# Minibinder mutations against a Cthe-2314-like HEPN domain-containing protein

The target was a Cthe-2314-like HEPN domain-containing protein from Gammaproteobacteria.

Target sequence: MAKLDFPFSVHLWEAKASVSIMQMLADQAESNVARAVNEADLSGSVSEGTFTDLRTAENGEEYEFERSWYSCGSCVGYDHDEVKAEYKHLIAQLTRRSAFLTIFGLFEHRMSGCLDFMLSVSGYAGKINGGVIEKAHVVLTDAIGGKSILDVDHLTIIRNIMAHNDGVATDYKRISNYDGKKTGSEKRLLRALRRVEKEKAGITVNLYGGVLMDGNFLKYVVDEIARYVESIETACHAYQKSDTGIL

Starting binder: QKTTSELKEEQKKENELKNEVAEKIEEKEAESGEDVSYAEIYEIVKEGAEKYGFDESFADLFTRFMFSLFYN

The predicted pose of the binder on its target:
Amino acid sequence: MAKLDFPFSVHLWEAKASVSIMQMLADQAESNVARAVNEADLSGSVSEGTFTDLRTAENGEEYEFERSWYSCGSCVGYDHDEVKAEYKHLIAQLTRRSAFLTIFGLFEHRMSGCLDFMLSVSGYAGKINGGVIEKAHVVLTDAIGGKSILDVDHLTIIRNIMAHNDGVATDYKRISNYDGKKTGSEKRLLRALRRVEKEKAGITVNLYGGVLMDGNFLKYVVDEIARYVESIETACHAYQKSDTGIL
Amino acid sequence: QKTTSELKEEQKKENELKNEVAEKIEEKEAESGEDVSYAEIYEIVKEGAEKYGFDESFADLFTRFMFSLFYN
Repeated sequence: MAKLDFPFSVHLWEAKASVSIMQMLADQAESNVARAVNEADLSGSVSEGTFTDLRTAENGEEYEFERSWYSCGSCVGYDHDEVKAEYKHLIAQLTRRSAFLTIFGLFEHRMSGCLDFMLSVSGYAGKINGGVIEKAHVVLTDAIGGKSILDVDHLTIIRNIMAHNDGVATDYKRISNYDGKKTGSEKRLLRALRRVEKEKAGITVNLYGGVLMDGNFLKYVVDEIARYVESIETACHAYQKSDTGIL
Repeated sequence: QKTTSELKEEQKKENELKNEVAEKIEEKEAESGEDVSYAEIYEIVKEGAEKYGFDESFADLFTRFMFSLFYN
């Protein structure tokens, strides 16, 4: 009896169920990073080769000398420890980026169904710009009544940086120090990157605008998605009770 | 692209399917005295989904939902 009387959405259920799949991927990605980093420290992980080079002495005489080069995975260079550090950095950032883009893609797909459900129960007719997540947030706040619910727009901005700009927030440092009028796009970038810093999401922006992910970021992303989906369910449940007079 | 009216009609059909499937699961549970298997729920859902014009992808999702609703 109680099962049949509760508010129903297969799409909300699927979105909630998908959070555990996202966490499984995040955990596997971090395990793979940890394994690769540990393997890089094992004896023999950095290969050495040699080649003959030429140098001009102070007296103007050319002479041959043997130089070492090193490789670790696809990283090569002239310093053993630098090559290893470059490999560790690259594998961590690319693995985390790949997992994040996959997690976000799944979230976006699930949110398409949640948007359809919210439209079906609210009858919202307004024009909405942007992707599915932006549209879903407008319907949630303007039609369903979830105005106090924090968005996940910072995740969309990080996704765009990772997918479309090779992990670089090109103008962030300049815009961050600028006191004048900013475009809507610039404000959105500032808000997102300041939010992930404030919330200790595991994001660092280096001097060149590189957006770096630490070992906490993937869990932070999944936790934010979980919060957001749960907030949608709660708001929709309250809306349906109010609309039907079952309060 | 679906209209709001089409989305509302789909939601109504989903609710009706939920109730029909739940009744059949309860009936089978009472008859056997045991939990209804995933395969049995799938057959119930597939029949109901066809009746309401839902595709097999939806039937697969709905089976997972109904099984979770009863036995999770």

All structures and effects on binding described here were computed, not measured.

## Step 1: T4L/L7P/K8Q

In binder helix 1, Thr4 touched target Gly123, Leu7 lay against target Asp116, Leu119 and Ser120, and Lys8 also met Ser120. The T4L/L7P/K8Q variant was predicted to bind far less tightly than the starting binder, which remained the working design. It could not be placed reliably on the target. Proline may have distorted the helix, although its effect was not isolated.

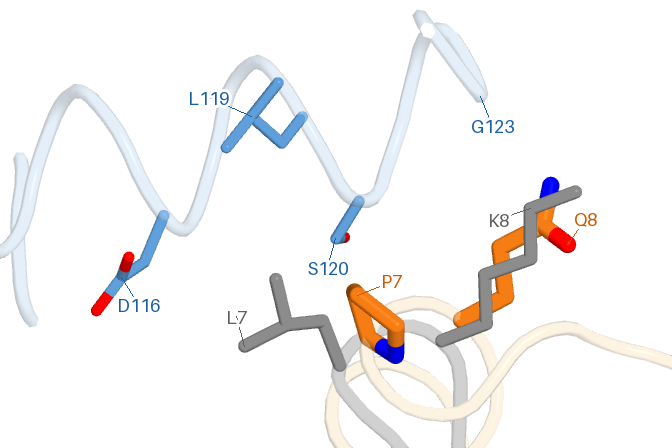
L7P and K8Q near target Asp116, Leu119 and Ser120, with old side chains gray, new ones orange and target residues blue. The close-ups each come from a single predicted structure, whose polar contacts are dashed; only those that persist from model to model count as bonds in the text.

## Step 2: L61R

Leu61, in binder helix 3, rested on target Val10, Trp13 and Glu14. With L61R, the modelled interaction lost strength against the working design. Arginine formed a salt bridge with target Glu14 but left Val10 and Trp13, and binder Glu14 and Phe62 lost target Phe8. The charge pair apparently did not repay the lost nonpolar contact.

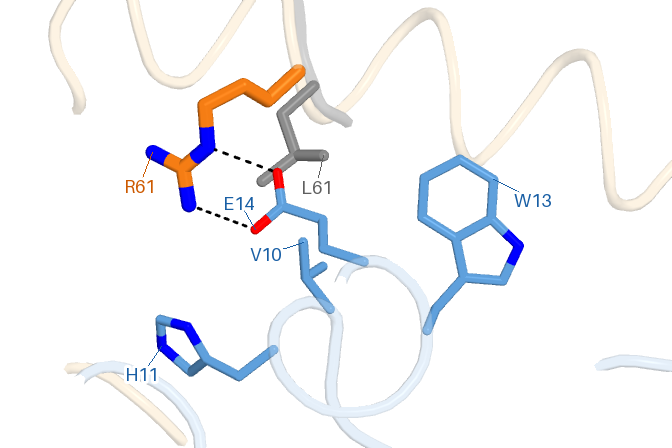
L61R beside target Val10, Trp13 and Glu14.

## Step 3: K8H/R64H

Binder Lys8 touched target Ser120, and binder Arg64 lay on target Trp13. K8H/R64H was predicted to weaken binding greatly. No dependable bound structure emerged. Histidine may have lacked the reach of either long side chain.

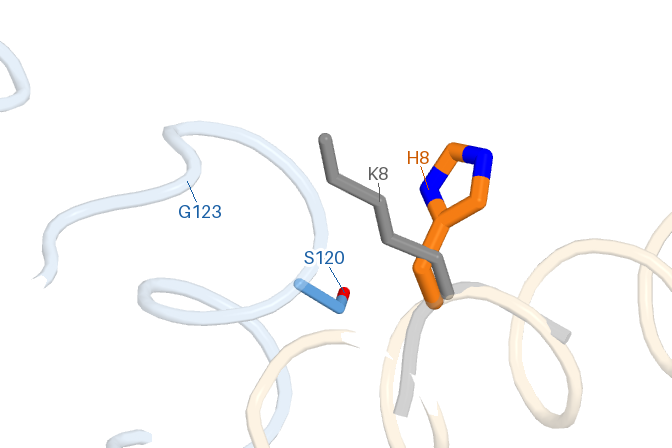
K8H near target Ser120 and Gly123.

## Step 4: L7V/Q11E/E14D

One turn from Leu7 and its contacts around target Leu119, binder Gln11 touched target Phe117 and hydrogen-bonded to the backbone of target Phe8, a residue that binder Glu14 also contacted. Predicted engagement by the L7V/Q11E/E14D variant waned sharply, and its position on the target was uncertain. Shortening two side chains, or losing glutamine's hydrogen-bond donor, could have been responsible.

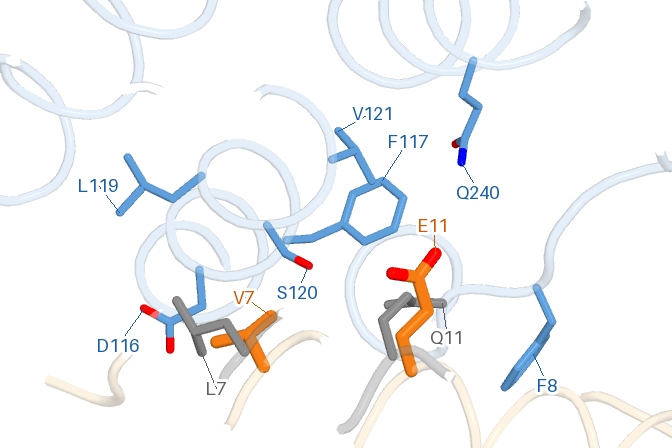
L7V and Q11E among target Phe8, Asp116, Phe117, Leu119 and Ser120.

## Step 5: F65W

Phe65, in binder helix 3, sat against target Phe8, Val10 and Trp13. With F65W in place, the binder was predicted to outbind the working design, and the mutation was kept.

Tryptophan retained those partners and added target Ser9, suggesting that its larger ring covered the patch better. Binder Glu14 and Ser68 gained hydrogen bonds to target His11 and Trp13, respectively, while binder Gln11, Glu14 and Lys18 lost interactions with target Phe8.

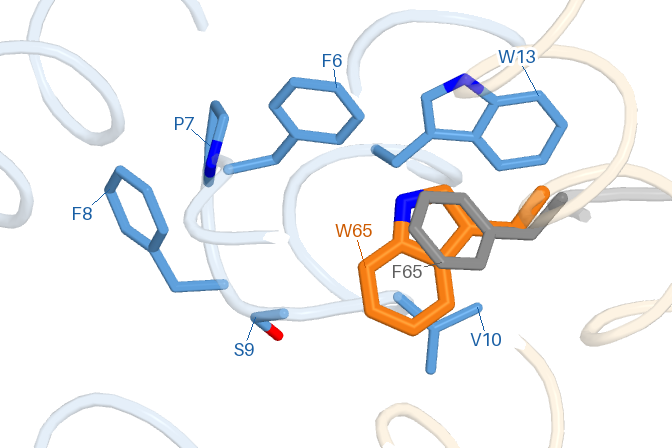
F65W against target Phe8, Ser9, Val10 and Trp13.

## Step 6: S68G/L69H

Binder Ser68 hydrogen-bonded to target Trp13, and binder Leu69 touched target Leu4. The modelled complex with the S68G/L69H variant was far weaker than with the working design, and had no reliable arrangement. Glycine removed the hydroxyl and may have loosened helix 3, while histidine probably suited a leucine neighbour poorly.

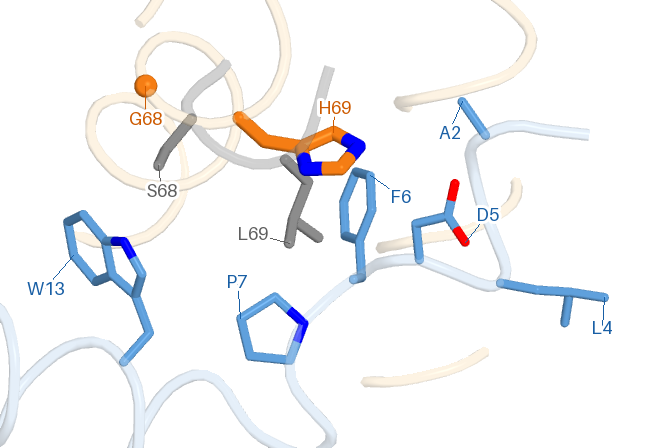
S68G and L69H near target Leu4, Phe6 and Trp13.

## Step 7: A22V/F58H

Binder Ala22 grazed target Leu4, and binder Phe58 rested on target Val10. With A22V/F58H, the computed interaction lost strength. Val22 found no lasting partner, His58 only brushed Val10, and binder Glu14 lost its hydrogen bond to target His11. Poorer nonpolar cover of Val10 was one plausible cause.

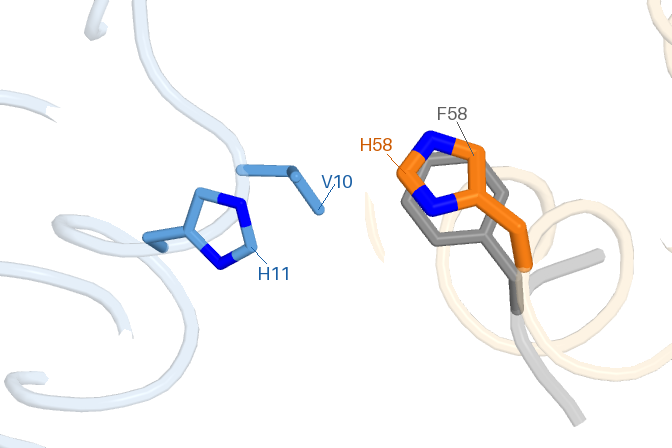
F58H beside target Val10 and His11.

## Step 8: T4I/A22R

In binder helix 1, Thr4 and Ala22 made only marginal contact with target Tyr124 and Leu4, respectively. T4I/A22R was predicted to strengthen binding and joined F65W in the working design.

Ile4 now met target Leu119, Arg22 lay along target Leu4 and Phe6, and binder Lys8 gained a hydrogen bond to the backbone of target Ser120. Added nonpolar surface and longer reach may have secured the helix at two distant points, but neither mutation was tested alone.

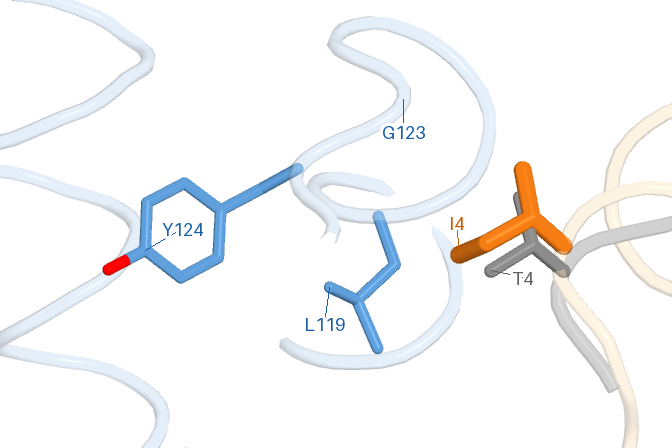
T4I near target Leu119, Gly123 and Tyr124.

## Step 9: K18R/R22Y/M66V

Binder Lys18, Arg22 and Met66 all touched target Phe6, with Arg22 also on target Leu4. Modelled engagement fell steeply with K18R/R22Y/M66V, leaving no trustworthy bound structure. Reshaping three neighbours of one ring may have spoiled the fit around it.

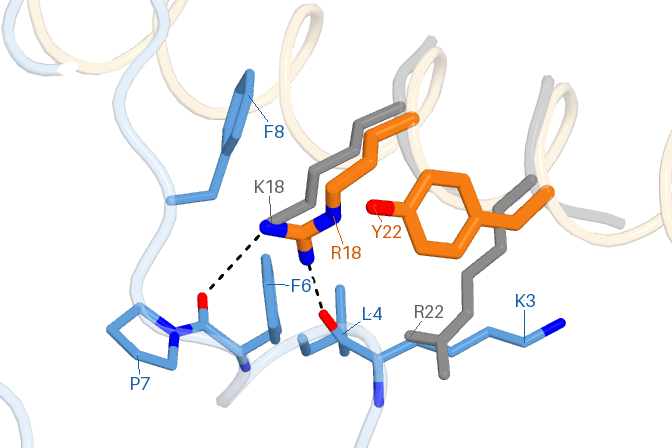
K18R and R22Y near target Leu4, Phe6 and Phe8.

## Step 10: K18A

Binder Lys18 leaned on target Phe6. With K18A alone, the binder was predicted to underperform the working design. Alanine made no persistent target contact, so in this setting lysine's long carbon chain probably supplied useful packing.

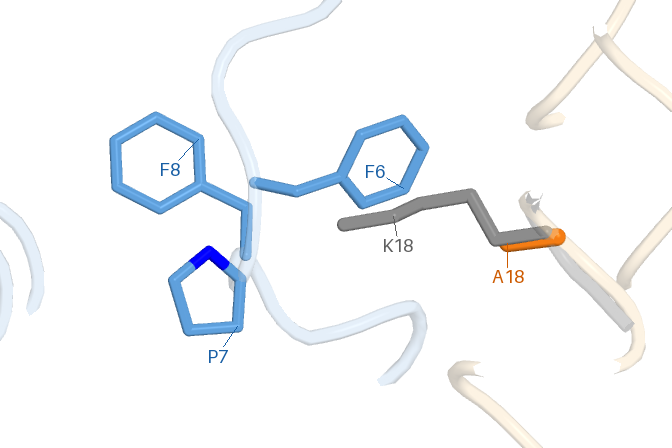
K18A beside target Phe6, Pro7 and Phe8.

## Step 11: K8Q/L61N/L69T

Binder Lys8 held target Ser120, Leu61 covered target Val10, Trp13 and Glu14, and Leu69 now touched target Phe6 and Pro7. The K8Q/L61N/L69T variant was predicted to bind much less tightly than the working design. Its placement was unresolved, but exchanging two leucines for polar residues likely eroded the hydrophobic face of helix 3.

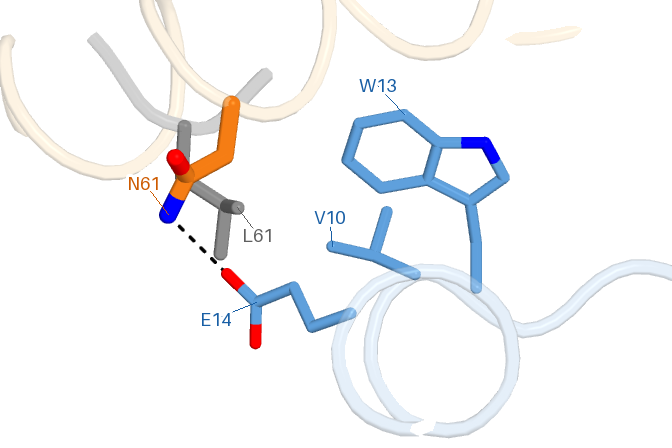
L61N beside target Val10, Trp13 and Glu14.

## Step 12: L61F

L61F put an aromatic ring where binder Leu61 met target Val10, Trp13 and Glu14. The computed interaction lost much of its strength, and no convincing complex formed. Together with the arginine and asparagine variants, this suggested that the site needed leucine's size and shape as well as its hydrophobicity.

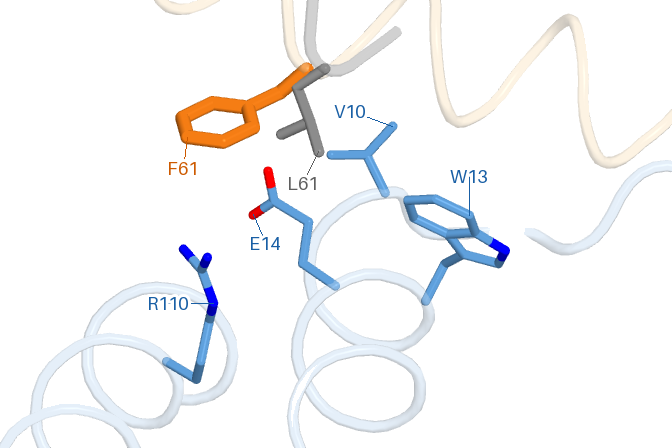
L61F near target Val10, Trp13, Glu14 and Arg110.

## Step 13: W65F

Binder Trp65 spanned target Pro7, Phe8, Ser9, Val10 and Trp13. The reversion W65F was predicted to weaken binding severely. Phenylalanine kept only Val10 and Trp13, and the hydrogen bond from binder Glu14 to target His11 disappeared. The smaller ring seemed unable to span as much of the patch.

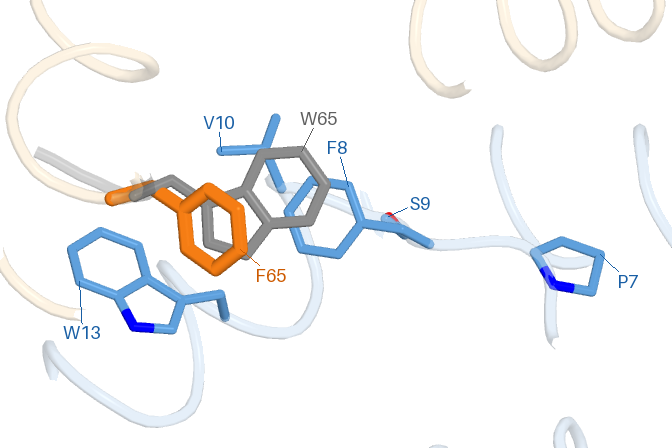
W65F against target Pro7, Phe8, Ser9, Val10 and Trp13.

## Step 14: N19L/F62I

Neither Asn19 nor Phe62 of the binder had a consistent target partner in the working design. Predicted engagement by the N19L/F62I variant dropped sharply.

Ile62 reached target Val10, while Leu19 remained unengaged. Binder Lys18 gained a hydrogen bond to the backbone of target Phe8, but binder Glu14 lost its bond to target His11 and Trp65 lost target Ser9. These shifts did not readily explain so large a drop.

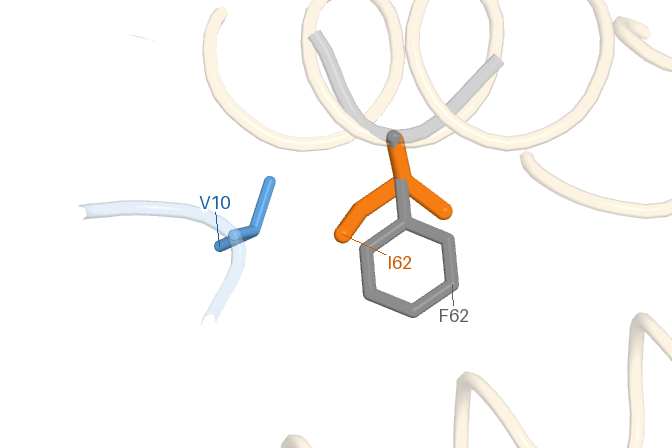
F62I beside target Val10.

## Step 15: K18A/N19L/F62I

K18A/N19L/F62I replaced binder Lys18, which touched target Phe6, along with the unengaged Asn19 and Phe62. This binder was predicted to outbind the working design, and all three mutations were carried forward.

Leu19 now lay on target Phe8 and Ile62 on target Val10, while Ala18 skimmed target Leu4 and Phe8. Binder Glu14 traded its hydrogen bond to target His11 for one to the Val10 backbone. Both K18A and N19L/F62I had fared worse separately on the same working design, so the effects were not additive. Trimming the lysine may have let Phe8 settle against Leu19.

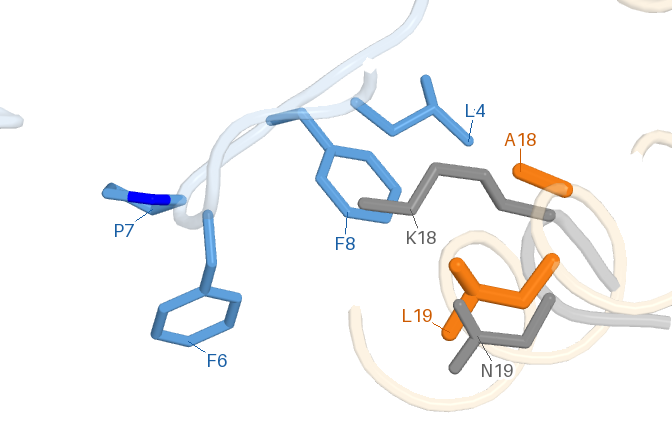
K18A and N19L near target Leu4, Phe6 and Phe8.

## Step 16: N15D/W65F

Binder Asn15 touched target Phe8, and Trp65 contacted target Leu4, Phe8, Ser9, Val10 and Trp13. The N15D/W65F complex was predicted to be far less tight than that of the working design.

Asp15 met target Phe6 instead, Phe65 lost Ser9, and binder Glu14 lost both Ser9 and Val10. The result agreed with the earlier preference for tryptophan, though the new charge may also have contributed.

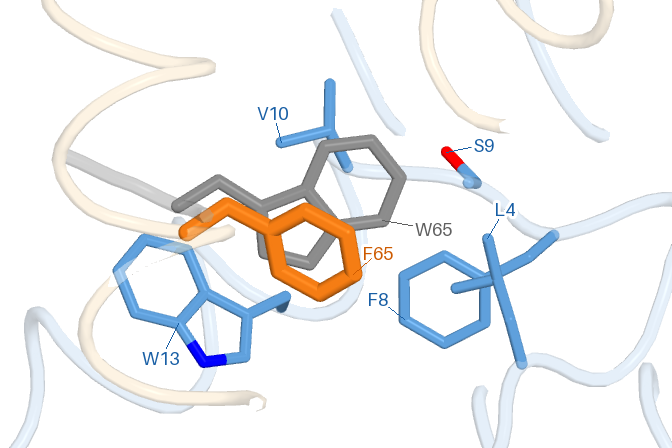
W65F among target Leu4, Phe8, Ser9, Val10 and Trp13.

## Step 17: L19K

Binder Leu19 rested against target Phe8. With L19K, the modelled interaction lost strength against the working design. Lysine made no stable target contact, and binder Gln11 and Glu14 lost their hydrogen bonds to the target backbone, although some earlier contacts returned. With alanine at binder position 18, Phe8 apparently preferred a nonpolar partner at 19.

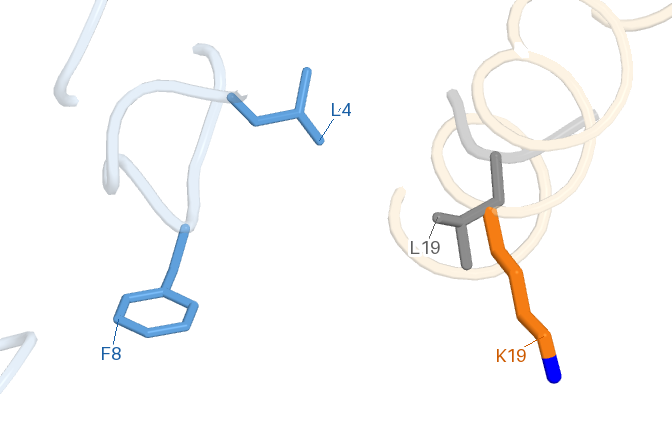
L19K near target Leu4 and Phe8.

## T4I/K18A/N19L/A22R/F62I/F65W and what the target wants

The best design was the one from step 15, predicted to bind far more tightly than the starting binder through a confidently modelled interface.

Final binder: QKTISELKEEQKKENELALEVREKIEEKEAESGEDVSYAEIYEIVKEGAEKYGFDESFADLITRWMFSLFYN

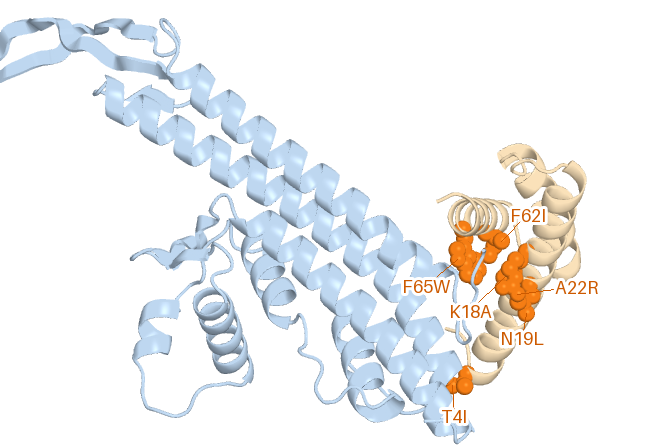
The whole final complex, with the target pale blue, the binder pale orange and side chains that differ from the start as orange spheres.

The predictions favored close nonpolar cover of target Phe8, Val10 and Trp13. On binder helix 3, single mutations gave the clearest support to a broad tryptophan at 65 and a leucine at 61. Binder Phe58, Ile62 and Leu69 extended this face, and Arg64 and Ser68 lay on target Trp13, with Arg64 also forming a salt bridge to target Glu14. These five positions were only changed in combinations.

On binder helix 1, the predictions favored leucine at 19 when accompanied by Ala18 and Ile62. The preferred design also placed aliphatic Ile4 and Leu7 against target Leu119, and used Lys8, Gln11, Glu14 and Arg22 to hydrogen-bond to the target backbone at Ser120, Phe8, Val10 and Ala2, respectively.

The predictions disfavored phenylalanine at binder position 65, arginine or phenylalanine at 61, lysine at 19, and separating K18A from N19L/F62I. They also went against combinations that put proline or glycine in the contact helices, or polar residues on the nonpolar face of helix 3.